Side-chain edits in a minibinder against a fungal cupin domain protein

The target is an (S)-ureidoglycine aminohydrolase cupin domain-containing protein from Strophariaceae, or possibly one domain of it: MPKHIPSEQYLGTPYELHPKATIHPEIEHRPTDTEHYLLPAVFTVEKGFVVTAKYPGPGVFHIIEGEIQYEDTAKPGKPTVLNAGAVLHVEEGSVLRWSSPSMAKGFAVFHVPASIKSFDAFVVSE

The starting design is a helical minibinder of 69 residues: QSPLERAIAEQLKKNEVFVREQLYAEDEDEFARFLLKRFGRQNEEFARLSAENPDAVEKLKAALRALKQ

Predicted complex (target, then binder):
Amino acid sequence: MPKHIPSEQYLGTPYELHPKATIHPEIEHRPTDTEHYLLPAVFTVEKGFVVTAKYPGPGVFHIIEGEIQYEDTAKPGKPTVLNAGAVLHVEEGSVLRWSSPSMAKGFAVFHVPASIKSFDAFVVSE
Amino acid sequence: QSPLERAIAEQLKKNEVFVREQLYAEDEDEFARFLLKRFGRQNEEFARLSAENPDAVEKLKAALRALKQ
């Protein structure tokens, strides 16, 4: 059965990646009896943030507004700017350093193991 | 060194990559307040120590300044 999550509901549960970067992962409505699940997330970022993410599963990003930049740590010195309308596929285990030259809003969905119960698992801390 | 100061040092070490990536540019007070929330979300004892100490923001700011040396 499809599940509709109204915008005021998912926007009410922010995960702050940085003072200038917030994501809204729908972890509270994840299925609990599967090996993997789809984790949708809306995000908003502003100029001045930097976050390095490691992906515990593959995902797809769609940039809705503005522009966001990533650098693949496996290919240093080669940043890519994604503008509104862009689609990005990321593979499990990718490590990407994110920033924005201005601002961005977008949507992503990840296919992750059921053991992923917090977006902390996506953020490189050490 | 107080229990909060030790907890701050421990969390900064556990989050060294994250902290150093954002150390250079921003409002010190804003970033320190953000880190208190992040560390408290990750560690209940830290959340308790932070809530018990009204100077927690200033102690974290001092620790961050020490990293910039």
């Amino acid at each position: 059965m499809p599940k509709h999550i109204p915008s005021e509901q998912y926007l009410g549960t922010p995960y702050e990646l940085h003072p200038k970067a917030t994501i809204h992962p729908e972890i509270e409505h994840r299925p609990t009896d599967t090996e993997h699940y789809l984790l949708p997330a809306v995000f908003t970022v502003e100029k001045g943030f930097v976050v390095t993410a490691k992906y515990p599963g593959p995902g797809v990003f769609h940039i809705i507004e503005g522009e966001i930049q990533y650098e693949d740590t496996a290919k240093p010195g080669k940043p890519t700017v994604l503008n509104a309308g862009a689609v990005l596929h990321v593979e499990e285990g990718s490590v990407l350093r994110w920033s924005s030259p201005s601002m961005a809003k977008g949507f992503a969905v990840f296919h992750v193991p059921a053991s992923i119960k917090s977006f902390d698992a996506f953020v490189v801390s050490e | 060194q107080s229990p909060l100061e030790r907890a701050i040092a421990e969390q900064l070490k556990k989050n060294e990559v994250f902290v150093r990536e954002q150390l250079y540019a921003e409002d010190e007070d804003e970033f320190a307040r953000f880190l208190l929330k992040r560390f408290g979300r990750q560690n209940e004892e830290f959340a308790r120590l932070s809530a018990e100490n009204p100077d927690a923001v200033e102690k974290l700011k001092a620790a961050l300044r020490a990293l910039k040396q």

The site spans target residues Y15 to K20, G48 to T52, R97, and the tail around S125. On binder helix 1, residues 15 to 18 hold that tail, while E21 and Q22 meet target V50 and its surroundings. Helix 2 lies along target Y15 to P19. All structures and binding changes here are computed predictions, not experimental observations.

Each step edits the template, meaning the best design so far, and is compared with it.

Step 1 is E26→Y + E30→K + R38→N. Binder E26 grazes target K20, E30 rests on target P19, and R38 hydrogen bonds to target S125. Relative to the template, predicted affinity is lowered. The variant has no reliable placement on the target, so its contacts are unknown. Asparagine may be too short to replace the arginine's bond, but any of the edits could be responsible.

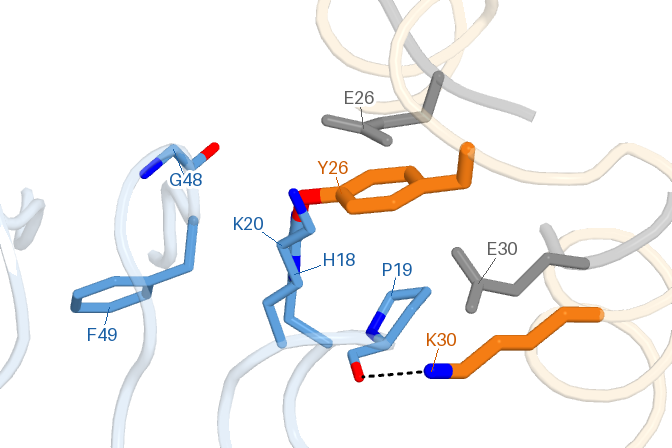
E26→Y and E30→K near target H18, P19 and K20, with old side chains in gray, new ones in orange and target residues in blue. Only one of the repeated predictions is pictured each time, with dashes for its possible hydrogen bonds; only those that persist from model to model count as bonds in the text.

Step 2 is K14→I + E21→A + E26→T. Binder K14 and E26 only brush the target, while E21 lies against target V50, hydrogen bonds to T52 and forms a salt bridge with R97. The short version: likely worse binding. No dependable complex emerges. Alanine cannot make the glutamate's polar contacts, which makes it my main suspect, although it is not tested alone.

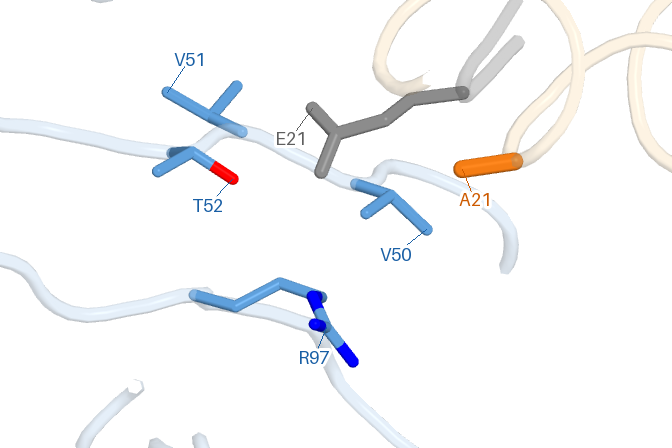
E21→A beside target V50, T52 and R97.

Step 3 is V17→T + F18→L + R65→E. Binder V17 and F18 make backbone hydrogen bonds with target S125, and V17 also leans on S125 and E126. R65, on helix 4, has no lasting contact. The affinity forecast is a decline from the template. The binding mode is uncertain, and while polar threonine may suit the tail less than valine does, the cause stays open.

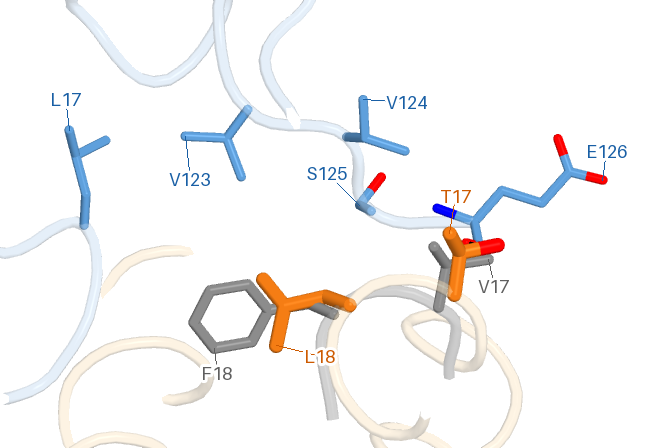
V17→T and F18→L near target L17 and V123 to E126.

For step 4, consider E21→W + E30→I. These replace the binder glutamates that pair with target R97 and rest on target P19, respectively. Modelled affinity falls below the template's, and no trustworthy pose results. A bulky, neutral indole cannot keep the salt bridge, though the isoleucine may contribute too.

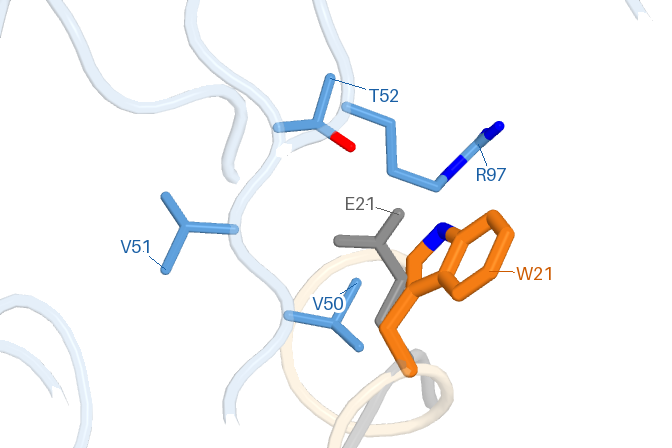
E21→W overlaid on the template's pose, with target V50, T52 and R97.

Step 5 is Q22→N, on helix 1, where the glutamine hydrogen bonds to the backbone of target V50. In short, binding is likely better, and this becomes the template. N22 keeps that bond and also hydrogen bonds to and sits against target H18. Binder F18 gives up its backbone bond to target S125 and settles on H18, while E21 gains packing against target R97. The same amide on a shorter stalk apparently fits well between target H18 and V50.

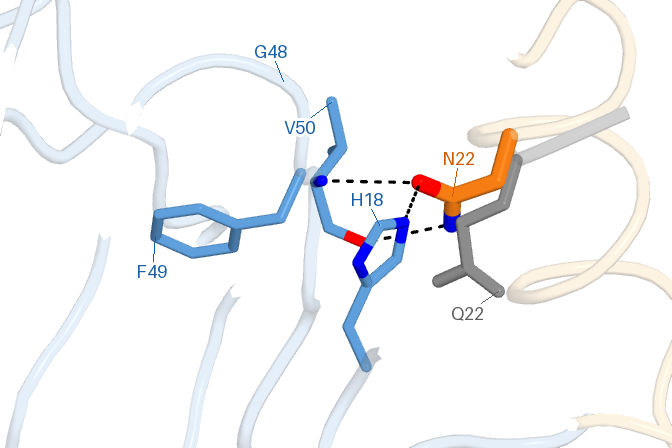
Q22→N with target H18, G48, F49 and V50.

Step 6 is F18→L, replacing the binder ring that now lies on target H18. The affinity prediction shows no real departure from the template, so the edit is not kept. The leucine only skims target L17, V50, V51 and the tail. Binder F31 picks up contact with H18, and R41 leaves target Y15. One phenylalanine may simply be covering for the other.

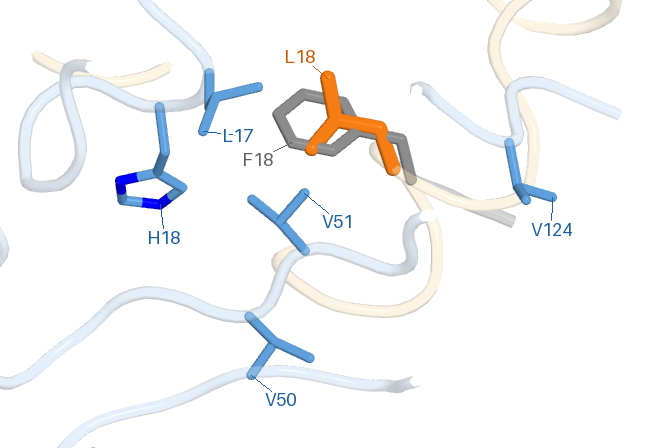
F18→L among target L17, H18, V50, V51 and V124.

For step 7, consider E21→I. This glutamate lies against target V50 and R97 and hydrogen bonds to T52. Predicted affinity drops far below the template's, with no convincing pose. Isoleucine offers hydrophobic surface but no charge or side-chain hydrogen bond, so this lone edit suggests that the carboxylate matters.

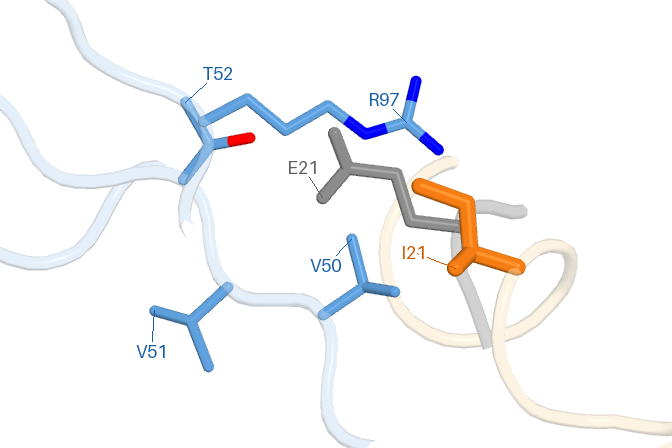
E21→I beside target V50, T52 and R97.

Step 8 is K14→A + E16→S + F18→L, all on helix 1. Binder K14 brushes target S125 and E126, binder E16 bonds backbone to backbone with S125, and F18 rests on target H18. The short version: likely better binding, and all three edits enter the template. A14 remains marginal, S16 keeps the backbone bond, and L18 touches lightly. Again binder F31 takes up target H18 and R41 leaves target Y15. Since F18→L alone is neutral, the gain probably involves the other edits or the combination. Removing an acid near target E126 could ease repulsion, but the contacts do not settle it.

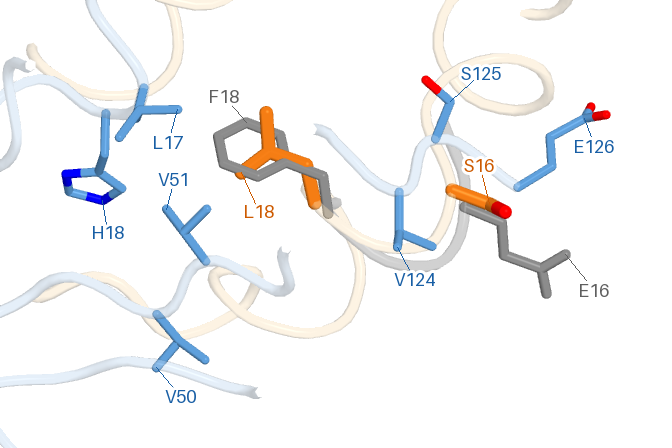
F18→L and E16→S near target H18, V50, S125 and E126.

Step 9 is K37→R + R38→K, on helix 2. K37 forms a salt bridge with target E16, and R38 by now only grazes target Y15, E16 and V123. Computed affinity improves on the template, and both edits carry forward. R37 keeps the salt bridge, and K38 just reaches target Y15. Arginine's broad guanidinium may pair better with the carboxylate, but the contacts change little and neither edit can be credited alone.

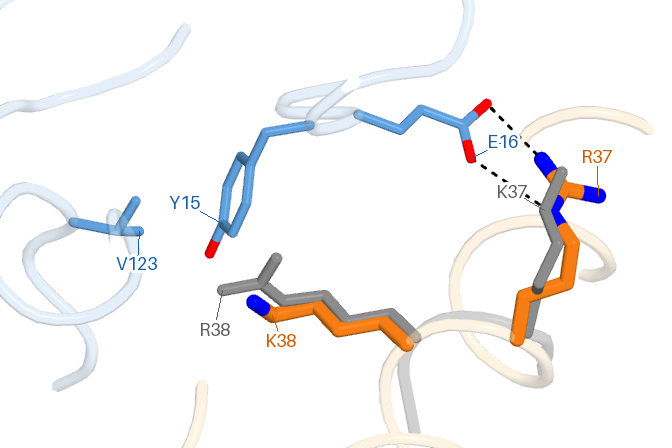
K37→R and R38→K with target Y15, E16 and V123.

For step 10, consider V17→A + L18→M + F31→R. Binder V17 nestles against target V124 to E126 and bonds to the S125 backbone, L18 makes glancing contacts, and F31 covers target H18. Expected affinity is sharply lowered, and the binder cannot be placed with confidence. Alanine plausibly gives up packing on the tail, while arginine puts a charge where an aromatic ring met the histidine. Their effects cannot be separated from the methionine's.

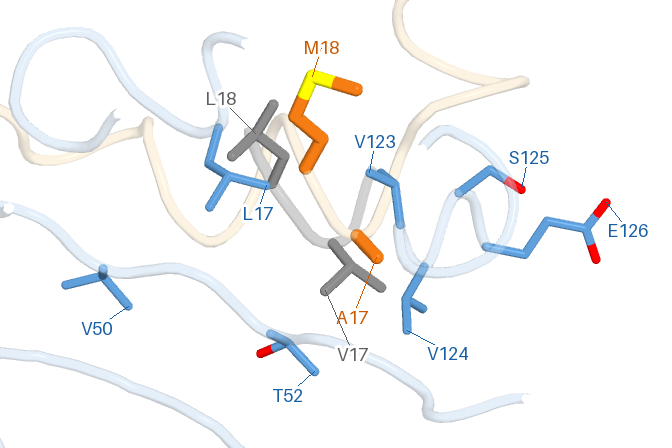
V17→A and L18→M near target L17, V50, T52 and V123 to E126.

Step 11 is E21→W alone. The glutamate now hydrogen bonds to both the side chain and backbone of target T52, and lies against V50 and R97. In brief, binding is likely far worse. There is no credible pose to inspect, but tryptophan probably forfeits those bonds and crowds the spot. As with isoleucine, hydrophobic bulk seems a poor substitute for the acid.

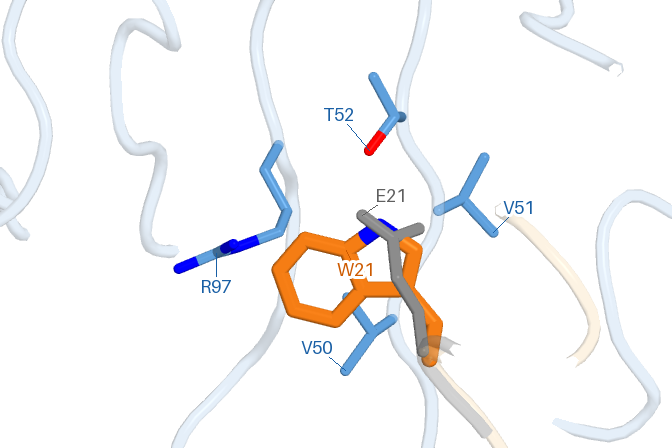
E21→W superimposed on the template's pose, with target V50, V51, T52 and R97.

Step 12 is Q11→M, at a helix 1 position with no persistent target contact. The affinity forecast is essentially unchanged, and the template stays. Methionine does not engage the target either, which probably explains the indifference.

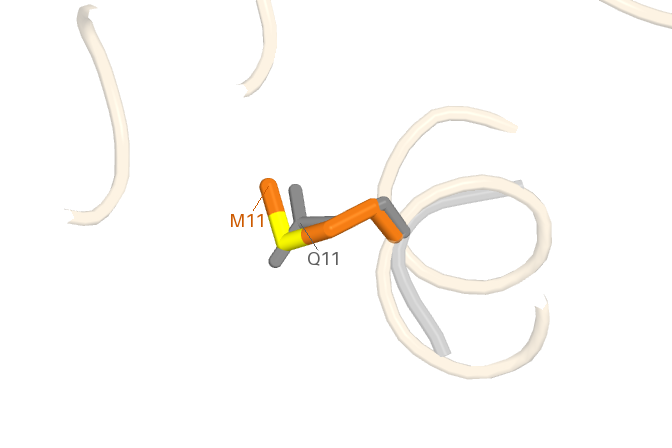
Q11→M, with no target residue close enough to draw.

For step 13, consider N22→T. The asparagine sits against target H18 and V50, hydrogen bonding to the histidine and to the valine's backbone. Relative to the template, predicted affinity is greatly lowered. T22 retains only packing against H18, while binder F31 gains contact with target P19. Threonine's short, branched side chain apparently cannot bridge the two partners as the amide does.

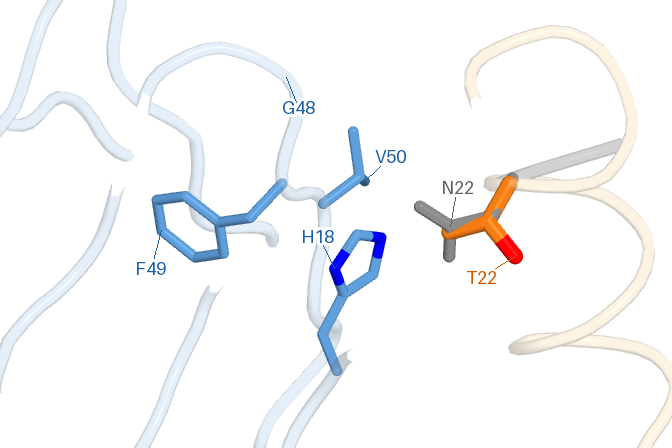
N22→T with target H18, G48, F49 and V50.

Step 14 is N15→F + N22→W + E30→S. Binder N15 skims target S125, N22 links target H18 and V50, and E30 rests on target P19. The short version: likely much worse binding, with no well-defined complex. Losing the amide at binder position 22 is a reasonable explanation given the threonine result, though the other edits may add to the cost.

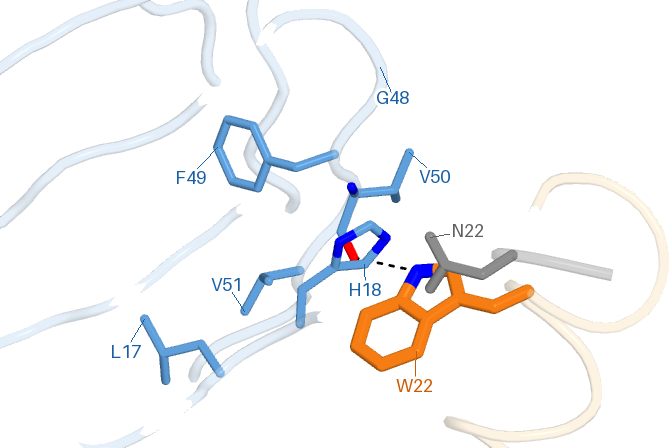
N22→W near target L17, H18 and G48 to V51.

Step 15 is S16→M + F31→V. Binder S16 shares a backbone hydrogen bond with target S125, and F31 lies on target H18. Modelled affinity shows a steep decline from the template. M16 loses the bond, and V31 only grazes target P19. Binder N22 loses its H18 packing and its bond to V50, and E21 no longer leans on target R97. New contacts, from E21 to target V51 and from K38 to target Y15, evidently do not compensate. The interface seems to shift as a whole, and either edit could cause that.

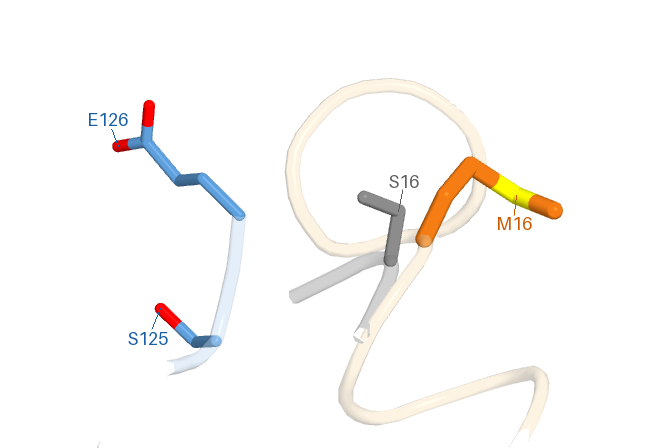
S16→M beside target S125 and E126.

For step 16, consider E30→Q, where the helix 2 glutamate rests on target P19. Predicted affinity is neither appreciably raised nor lowered, so the template keeps E30. Glutamine meets the proline just as glutamate does, suggesting that this contact depends on shape more than charge.

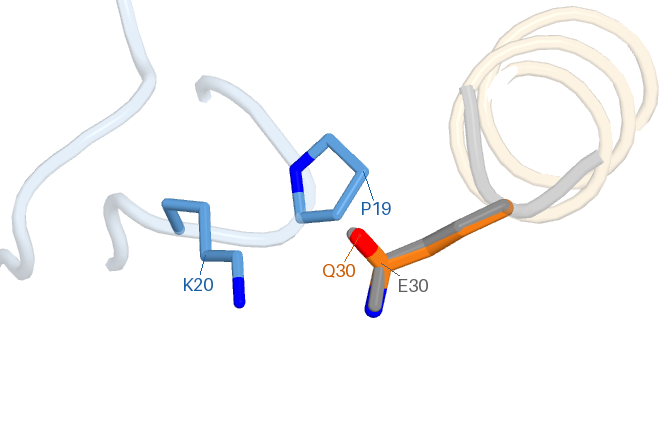
E30→Q beside target P19 and K20.

Step 17 is L4→F + R6→K + V17→K. Binder L4 and R6 make no stable target contact, while V17 fits against target V124 to E126 and bonds to the S125 backbone. In short, binding is likely worse. F4 and K6 stay out of the interface. K17 keeps the backbone bond and its contact with target V124 and E126, but trades packing on S125 for T52. Flexible lysine may hold the tail less snugly than valine, though the other edits could affect the binder's own fold.

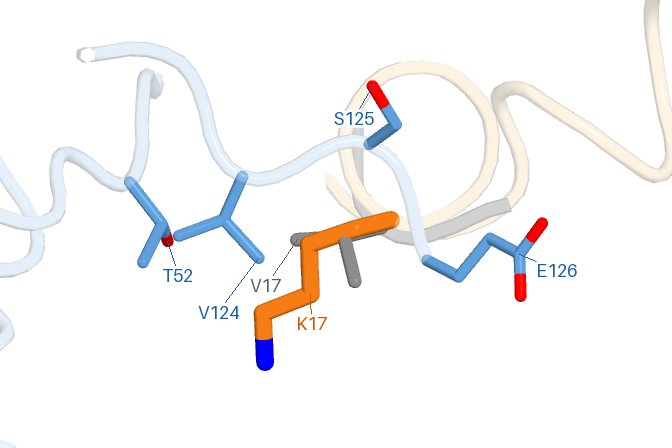
V17→K with target T52, V124, S125 and E126.

The best design overall is the template from step 9, carrying K14→A + E16→S + F18→L + Q22→N + K37→R + R38→K, and it is predicted to bind far better than the start, with a confidently modelled interface: QSPLERAIAEQLKANSVLVRENLYAEDEDEFARFLLRKFGRQNEEFARLSAENPDAVEKLKAALRALKQ

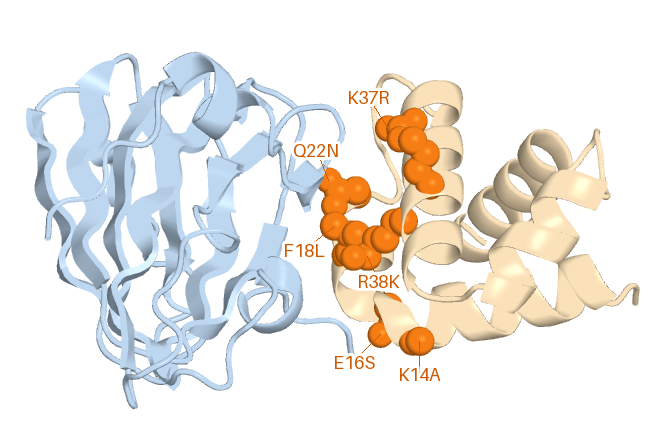
The whole final complex, with the target in pale blue, the binder in pale orange and side chains that differ from the start as orange spheres.

What the predictions favor against this target is a precisely fitted polar pair on binder helix 1. Position 21 calls for glutamate, bonding to target T52 beside R97. Position 22 calls for asparagine, bridging target H18 and the V50 backbone. Single edits support both choices.

Around that pair, the favored design holds target S125 through the backbone of binder S16 and V17, with the compact valine against the tail. On helix 2, aromatic F31 and F34 cover target H18 and its neighbors, and positively charged R37 pairs with target E16. These preferences are less certain, since they come from combined edits and F34 is never varied. Binder position 11 accepts methionine, 18 takes phenylalanine or leucine, and 30 takes glutamate or glutamine.

The predictions argue against hydrophobic replacements at binder position 21 and against longer, bulkier or beta-branched side chains at 22. More tentatively, they also disfavor replacing V17 or giving up the ring at 31.